The starting design was a 114-residue nanobody directed against a FeoA family protein from Spirochaetaceae.

Target sequence: MCTLDRLSAGCRGVIDSLQGGNGFISRVSAIGFTPDTVVTMVSRRGRGPVLVWLRDSEVALGRGEAAKITVREVL

Starting nanobody sequence: QVQLQESGGGLVQAGGSLRLSCAASGSTSGITDMGWYRQAPGKQREFVAISSKTSGPAAGSVKGRFTISRDNAKNTVYLQMNSLEPEDTAVYYCNVLKLVTEYWGQGTQVTVSA

Predicted starting complex, target first:
């Protein structure tokens, strides 16, 4: 288990849970960040936002936002 | 079980192009993502490109030069590599996701000479 922001580029995680306020959870769930969905890290560079691949879409998330999404790593 | 057959690797001069192919066979129902990774000697495996349906993003280091595509009728993913540089020299691996399980090809060598 780790947070989404800690996935290395090219690695995948299965979404386990979301943390944060109702507004945040509602917004990212609508994009597709829901339990049991597979997400792939596309780009994690330095200090900037992360780019992830989910449900045939590339989504940008802030590091703080990604840190609120818990995943089970696909090994 | 999913079996992956890669092809299209080889030796090419800098500035040249190659097209890699990877055909999936066996129990292919439920494949969602197909993609490409590469590993140069002494380095960690690096993400190259991923597709869920027909196209998708590429890693920043190859963006604009490499394009992923799929022929879903053949369960085949392609990597079009243009403007190749010596730094692109690596073993390229096909990767597919079926449910939550990854499958990997044996790899195909790409060598880019100056």
């Amino acid at each position: 288990m780790c947070t989404l922001d800690r996935l290395s580029a090219g690695c995948r995680g299965v979404i386990d849970s979301l943390q944060g306020g109702n507004g945040f959870i509602s917004r990212v769930s609508a994009i597709g960040f829901t339990p049991d969905t597979v997400v792939t890290m596309v780009s994690r560079r330095g200090r900037g936002p992360v780019l992830v691949w989910l449900r045939d879409s590339e989504v940008a998330l802030g590091r703080g936002e990604a840190a609120k999404i818990t995943v089970r790593e696909v090994l | 079980q999913v079996q992956l057959q890669e092809s299209g690797g080889g030796l090419v001069q800098a500035g040249g192009s190659l097209r890699l192919s990877c055909a999936a066979s066996g129990s292919t129902s439920g494949i969602t993502d197909m993609g490409w990774y590469r590993q140069a000697p002494g380095k960690q495996r690096e993400f190259v490109a991923i597709s869920s349906k027909t196209s998708g993003p590429a890693a920043g280091s190859v963006k604009g030069r490499f394009t992923i595509s799929r022929d879903n009728a053949k369960n085949t993913v392609y990597l079009q590599m243009n403007s190749l540089e010596p730094e692109d020299t690596a073993v390229y691996y096909c990767n597919v996701l079926k449910l939550v399980t990854e499958y990997w090809g044996q790899g195909t060598q790409v060598t880019v000479s100056a």

All structures and binding effects described here were predicted by computation, and none was measured. Residues are numbered sequentially along each chain, not by an antibody scheme.

The nanobody's Asp33 in CDR1 and Asn95, Leu97 and Glu102 in CDR3 surrounded target Arg12, with CDR3 also reaching target Val14, Val38 and Val74. CDR2 lay across target Trp53 and Asp56, while framework residues Tyr37 and Phe47 rested against target Gly10. This design served as the initial lead.

The first candidate changed Ala58 to Thr, at a CDR2 position with no lasting target contact. In simulations of the complex, it was predicted to bind about as favorably as the current lead and was not adopted. Threonine also stayed clear of the target, which probably explains the indifference.

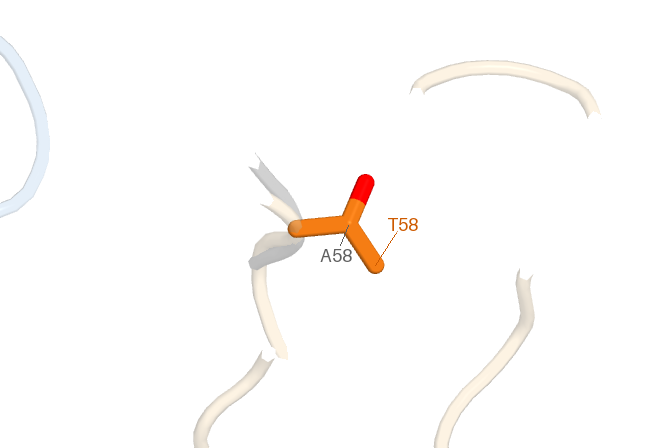
Ala58 to Thr, with no target residue near enough to draw; close-ups show the old side chain in gray, the new one in orange and target residues in blue. In every panel, a dashed line is a polar contact in that particular model; the text counts only contacts that most of the models share.

Next, Asn95 in CDR3, which hydrogen-bonded to target Arg12, was mutated to Ile. With isoleucine present, the nanobody's hold was predicted to loosen, and the mutation was dropped. No reliable binding geometry emerged. A hydrocarbon side chain cannot accept a hydrogen bond from arginine, a plausible cause of the loss.

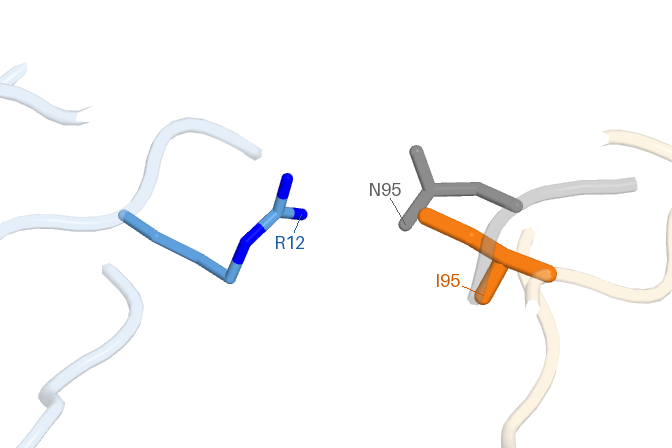
Asn95 to Ile, shown with target Arg12.

Glu102 in CDR3 formed a salt bridge with target Arg12 and leaned on target Val74. Swapped into the current lead, Glu102 to Asn left predicted binding essentially unaltered and was not kept. Asparagine hydrogen-bonded to Arg12 and to the backbone of target Leu75, suggesting that neutral polar contacts could stand in for the charge pair.

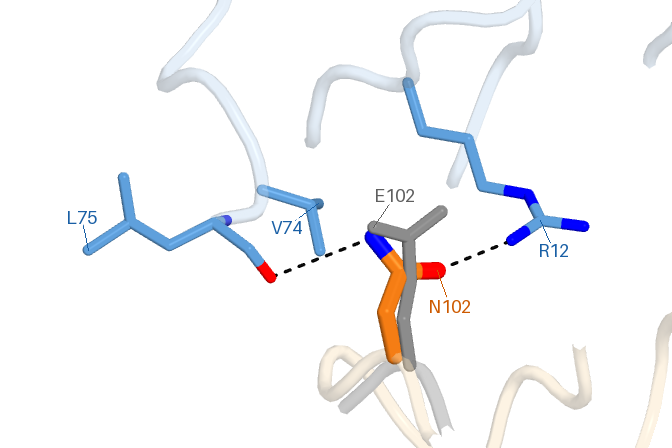
Glu102 to Asn, shown with target Arg12, Val74 and Leu75.

Another candidate shortened Ile50 to Val in CDR2, where isoleucine lay against target Thr40 and Trp53. It was predicted to come out ahead and became the current lead. Valine retained the Trp53 contact but no longer reached Thr40. The smaller side chain may have fitted more comfortably, although the contacts alone did not explain the gain.

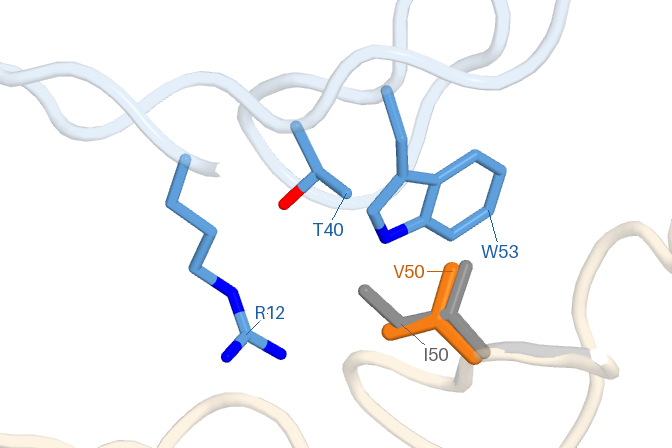
Ile50 to Val, shown with target Arg12, Thr40 and Trp53.

Leu97 in CDR3, nestled against target Arg12 and Val38, was changed to Gly. In simulations, this variant was predicted to bind far less favorably than the current lead and was discarded. It could not be placed on the target with confidence. Removing the side chain presumably sacrificed nonpolar packing and may also have made the loop more flexible.

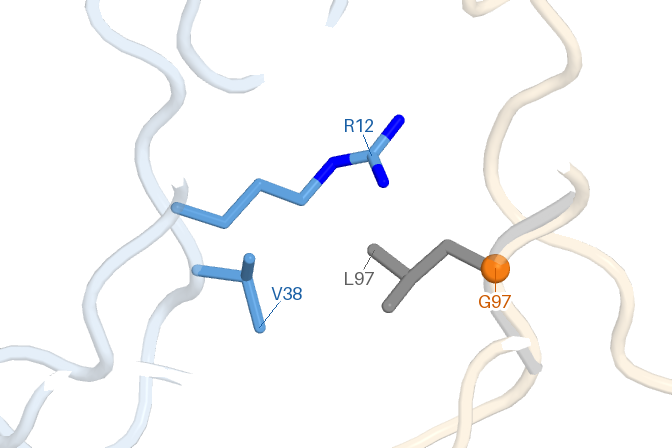
Leu97 to Gly, overlaid on the earlier design's pose, with target Arg12 and Val38.

Pro57 in CDR2, which touched target Val42 and Trp53, was mutated to Tyr. With tyrosine in place, the modelled hold tightened, and this candidate became the current lead. The ring kept those contacts and extended to target Leu51 and Glu58. Elsewhere, the nanobody's Asp33 gained a hydrogen bond to Trp53, and its Thr54 and Ser55 bonded to target Asp56. Its Ser52 lost contact with Trp53, as did Phe47 with target Gly10. Fuller coverage of the hydrophobic patch and a resettled loop probably outweighed these losses.

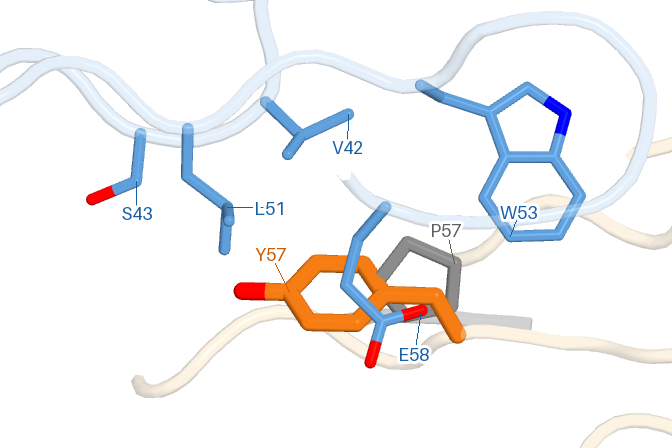
Pro57 to Tyr, shown with target Val42, Ser43, Leu51, Trp53 and Glu58.

Ser55 in CDR2, now hydrogen-bonded to the backbone of target Asp56, was replaced by Leu. Introduced into the current lead, this mutation severely impaired predicted binding and was rejected. The complex had no dependable arrangement. Leucine lacks the hydroxyl and adds bulk, either of which could have disrupted this close polar contact.

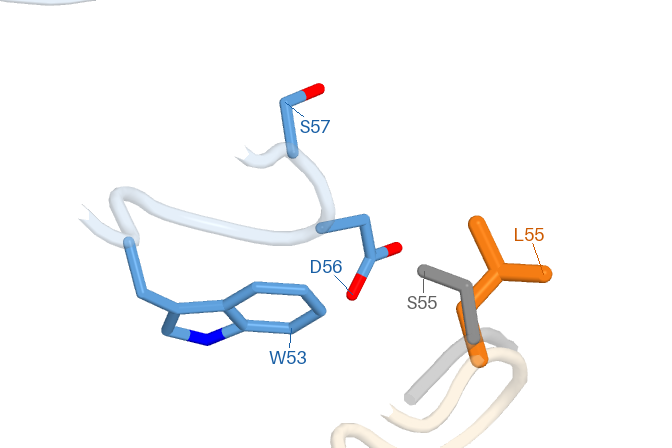
Ser55 to Leu, shown with target Trp53, Asp56 and Ser57.

The next candidate changed Ser52 to Gly in CDR2, where serine rested on target Asp56. It was expected to outperform the current lead and took its place. Glycine only grazed target Trp53 and Asp56, but the backbones of the nanobody's Lys53 and Thr54 now hydrogen-bonded to Asp56, and its Asp33 packed against target Arg12. The benefit was probably indirect, with glycine allowing the loop to settle around the aspartate.

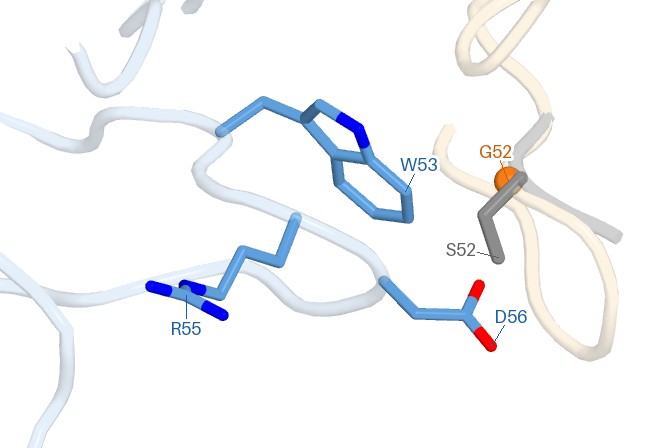
Ser52 to Gly, shown with target Trp53, Arg55 and Asp56.

Ser55 to Thr in CDR2 was then combined with Glu102 to Asp in CDR3. The serine hydrogen-bonded to target Asp56, while the glutamate paired with target Arg12 and packed against it and target Val74. In simulations, the double mutant was predicted to bind less favorably, so the current lead stood. Threonine preserved the hydrogen bonds. Aspartate kept the salt bridge but traded the Arg12 and Val74 packing for contact with target Leu75, which the nanobody's Trp104 also reached. The nanobody's Asp33 stopped packing on Arg12. Shorter reach at position 102 or added bulk at 55 could have been responsible, but the effects were not separated.

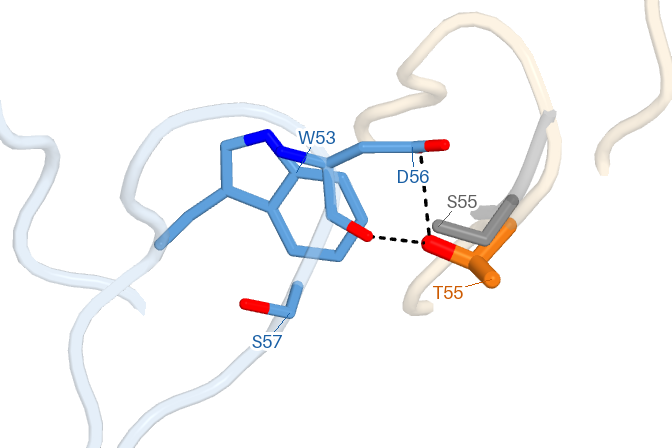
Ser55 to Thr, shown with target Trp53, Asp56 and Ser57.

Another pair, both in CDR3, comprised Val100 to Thr and Glu102 to Gln. The valine lay on target Val14 and Val38, and the glutamate engaged target Arg12 and Val74 as before. With both mutations present, the hold was predicted to tighten, and both entered the current lead. Threonine kept valine's contacts. Glutamine retained the packing, exchanged the salt bridge for a hydrogen bond to Arg12 and also bonded to the backbone of target Leu75. The nanobody's Asp33 lost its packing on Arg12. An amide can both donate and accept hydrogen bonds, which may have suited this site, but neither mutation could be credited alone.

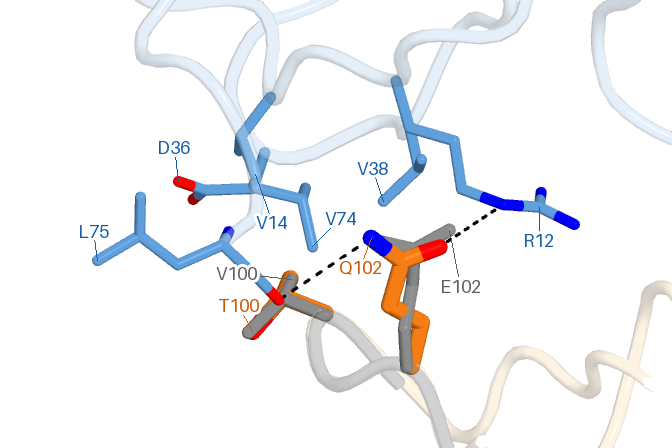
Val100 to Thr and Glu102 to Gln, shown with target Arg12, Val14, Asp36, Val38, Val74 and Leu75.

Gly52 in CDR2, which only brushed target Trp53 and Asp56, was mutated to Asn. Swapped into the current lead, asparagine greatly weakened computed binding and was not retained. It contacted Trp53 and hydrogen-bonded to the backbone of target Arg55, and new contacts appeared elsewhere. However, the nanobody's Asp33 lost its bonds to target Arg12 and Trp53, and its Phe47 moved from target Val42 to Thr40. Accommodating the side chain apparently shifted the nanobody away from more valuable interactions.

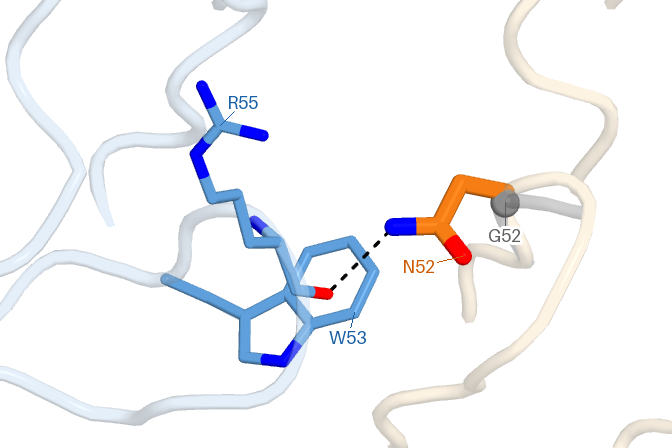
Gly52 to Asn, with the old binder overlaid on the new pose, beside target Trp53 and Arg55.

Asp33 in CDR1, which formed a salt bridge with target Arg12 and a hydrogen bond with target Trp53, was changed to Asn. This candidate was predicted to fall far behind the current lead and was set aside. No convincing pose was found. Because asparagine is nearly the same size, the result pointed to a need for the negatively charged carboxylate.

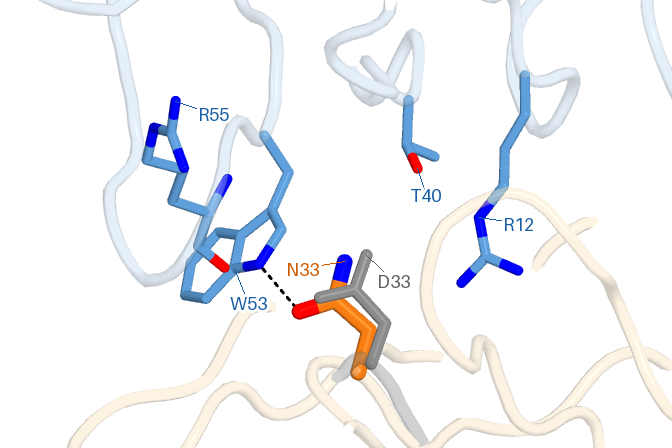
Asp33 to Asn, shown with target Arg12, Thr40, Trp53 and Arg55.

Gln102 in CDR3 was shortened to Asn. The glutamine packed against target Arg12 and Val74 and hydrogen-bonded to Arg12 and the backbone of target Leu75. In the modelled complex, the variant was predicted to bind less favorably than the current lead, and glutamine stayed. Asparagine preserved the hydrogen bonds and the Val74 contact but no longer packed against Arg12, suggesting that glutamine's extra methylene was useful.

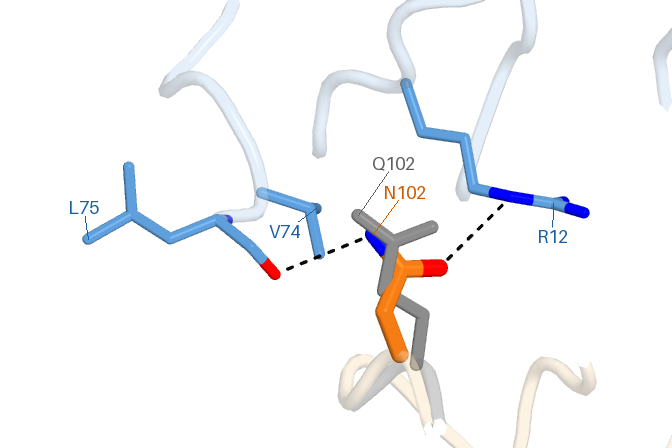
Gln102 to Asn, shown with target Arg12, Val74 and Leu75.

Thr54 in CDR2, which hydrogen-bonded to target Asp56 through its backbone and side chain, was mutated to Ser. With serine present, the predicted hold remained about the same, and the current lead was unchanged. The hydrogen bonds persisted, so threonine's methyl group appeared to contribute little.

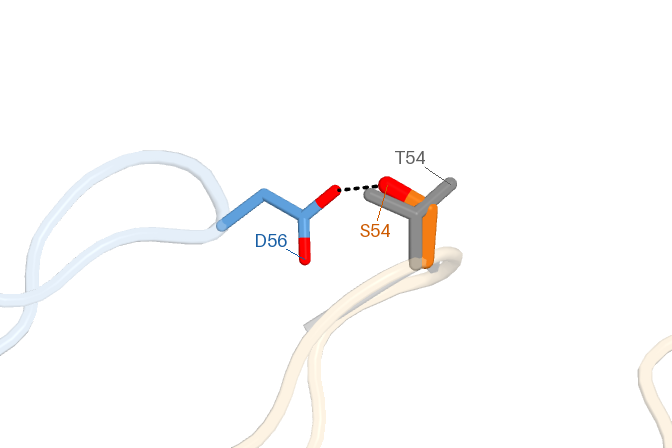
Thr54 to Ser, shown with target Asp56.

A further candidate changed Gly52 to Arg, at the CDR2 position that skimmed target Trp53 and Asp56. Placed in the current lead, arginine sharply reduced modelled binding and was rejected. Like asparagine, it contacted Trp53 and the backbone of target Arg55, and the nanobody's Gln102 gained packing on target Leu75. However, the nanobody's Asp33 lost its bond to Trp53, and its Lys53 and Thr54 lost their backbone bonds to Asp56. With serine, asparagine and arginine all predicted to trail glycine, the site seemed to leave little room for a side chain.

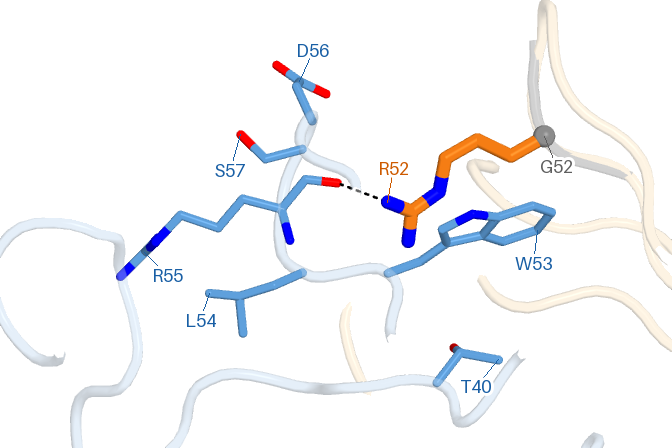
Gly52 to Arg, with the old binder overlaid on the new pose, beside target Thr40, Trp53, Leu54, Arg55, Asp56 and Ser57.

Thr54 to Val replaced the CDR2 hydroxyl that bonded to target Asp56 with a methyl group. This candidate was expected to finish roughly level with the current lead and was not adopted. Valine rested against Asp56 and kept the backbone hydrogen bond. Together with the serine result, this suggested that the backbone mattered more here than the side chain.

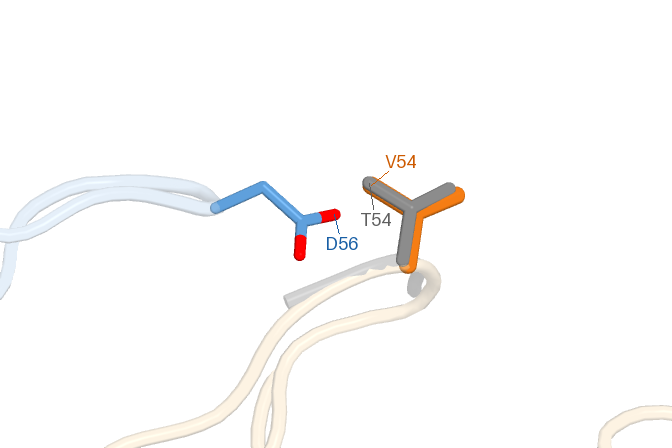
Thr54 to Val, shown with target Asp56.

Lys53 in CDR2, which hydrogen-bonded to target Asp56 through its backbone, was mutated to Tyr. In simulations, the variant was predicted to bind about as favorably as the current lead, and lysine was retained. Tyrosine made the same backbone bond and added no contact, which probably explains why such different side chains were interchangeable.

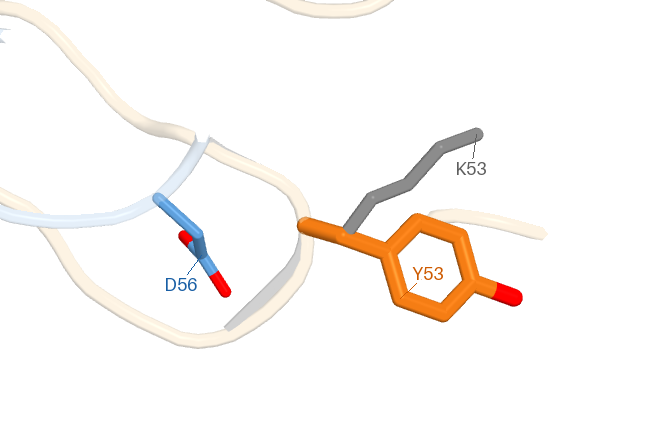
Lys53 to Tyr, shown with target Asp56.

Gln102 in CDR3, in contact with target Arg12, Val74 and Leu75, was changed to Leu. With leucine present, the hold was predicted to loosen greatly, and the mutation was discarded. Leucine packed against Arg12 and Val74 but could not reproduce the hydrogen bonds. Although the nanobody's Tyr37 gained a bond to Arg12, its Asp33 lost the salt bridge and its Leu97 no longer packed against that arginine. A polar group at position 102 therefore seemed to help organize the surrounding contacts.

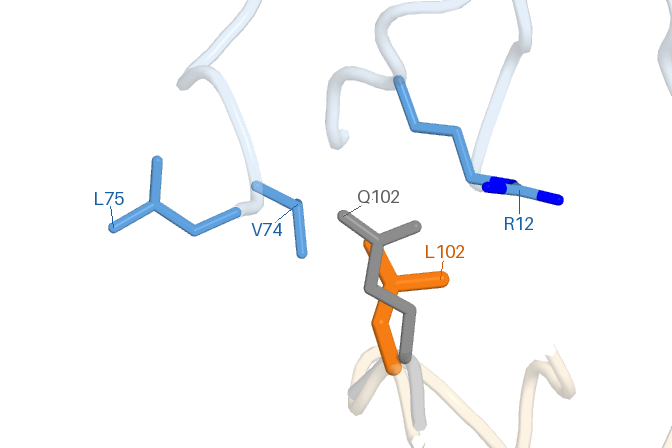
Gln102 to Leu, shown with target Arg12, Val74 and Leu75.

The best design overall carried Ile50 to Val, Ser52 to Gly, Pro57 to Tyr, Val100 to Thr and Glu102 to Gln. It was predicted to bind far more favorably than the starting nanobody, with a confidently modelled interface.

Final nanobody sequence: QVQLQESGGGLVQAGGSLRLSCAASGSTSGITDMGWYRQAPGKQREFVAVSGKTSGYAAGSVKGRFTISRDNAKNTVYLQMNSLEPEDTAVYYCNVLKLTTQYWGQGTQVTVSA

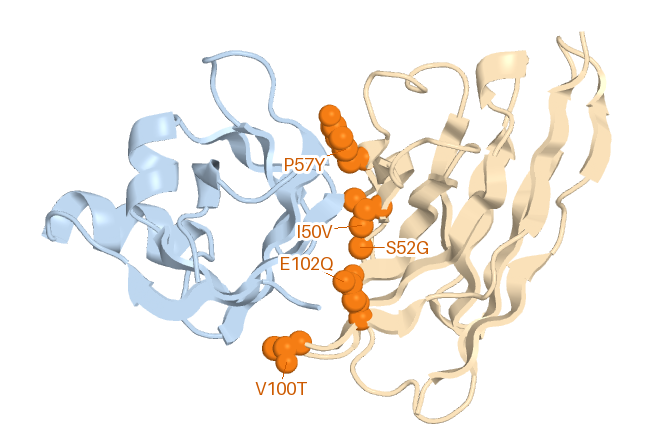
The final complex, with the target in pale blue, the nanobody in pale orange and side chains that differ from the start as orange spheres.

The predictions favored a binder that surrounded target Arg12 with a carboxylate at position 33, a hydrogen-bonding residue at 95, a hydrophobic side chain at 97 and a polar one at 102. Glutamine suited position 102, reaching target Val74 and Leu75 as well, and was accompanied by Thr100 over target Val14 and Val38. Around target Trp53, the predictions favored a compact valine at binder position 50, glycine at 52 and a tyrosine at 57 that extended over target Val42 and Leu51. Target Asp56 was best met by the CDR2 backbone and a small polar serine at 55, whereas binder positions 53, 54 and 58 tolerated the substitutions tried. Framework Tyr37 and Phe47 completed the interface but were not varied. The predictions argued against neutralizing the binder's Asp33, stripping the side chain from Leu97, adding one at position 52, or placing hydrocarbon side chains at 55, 95 or 102.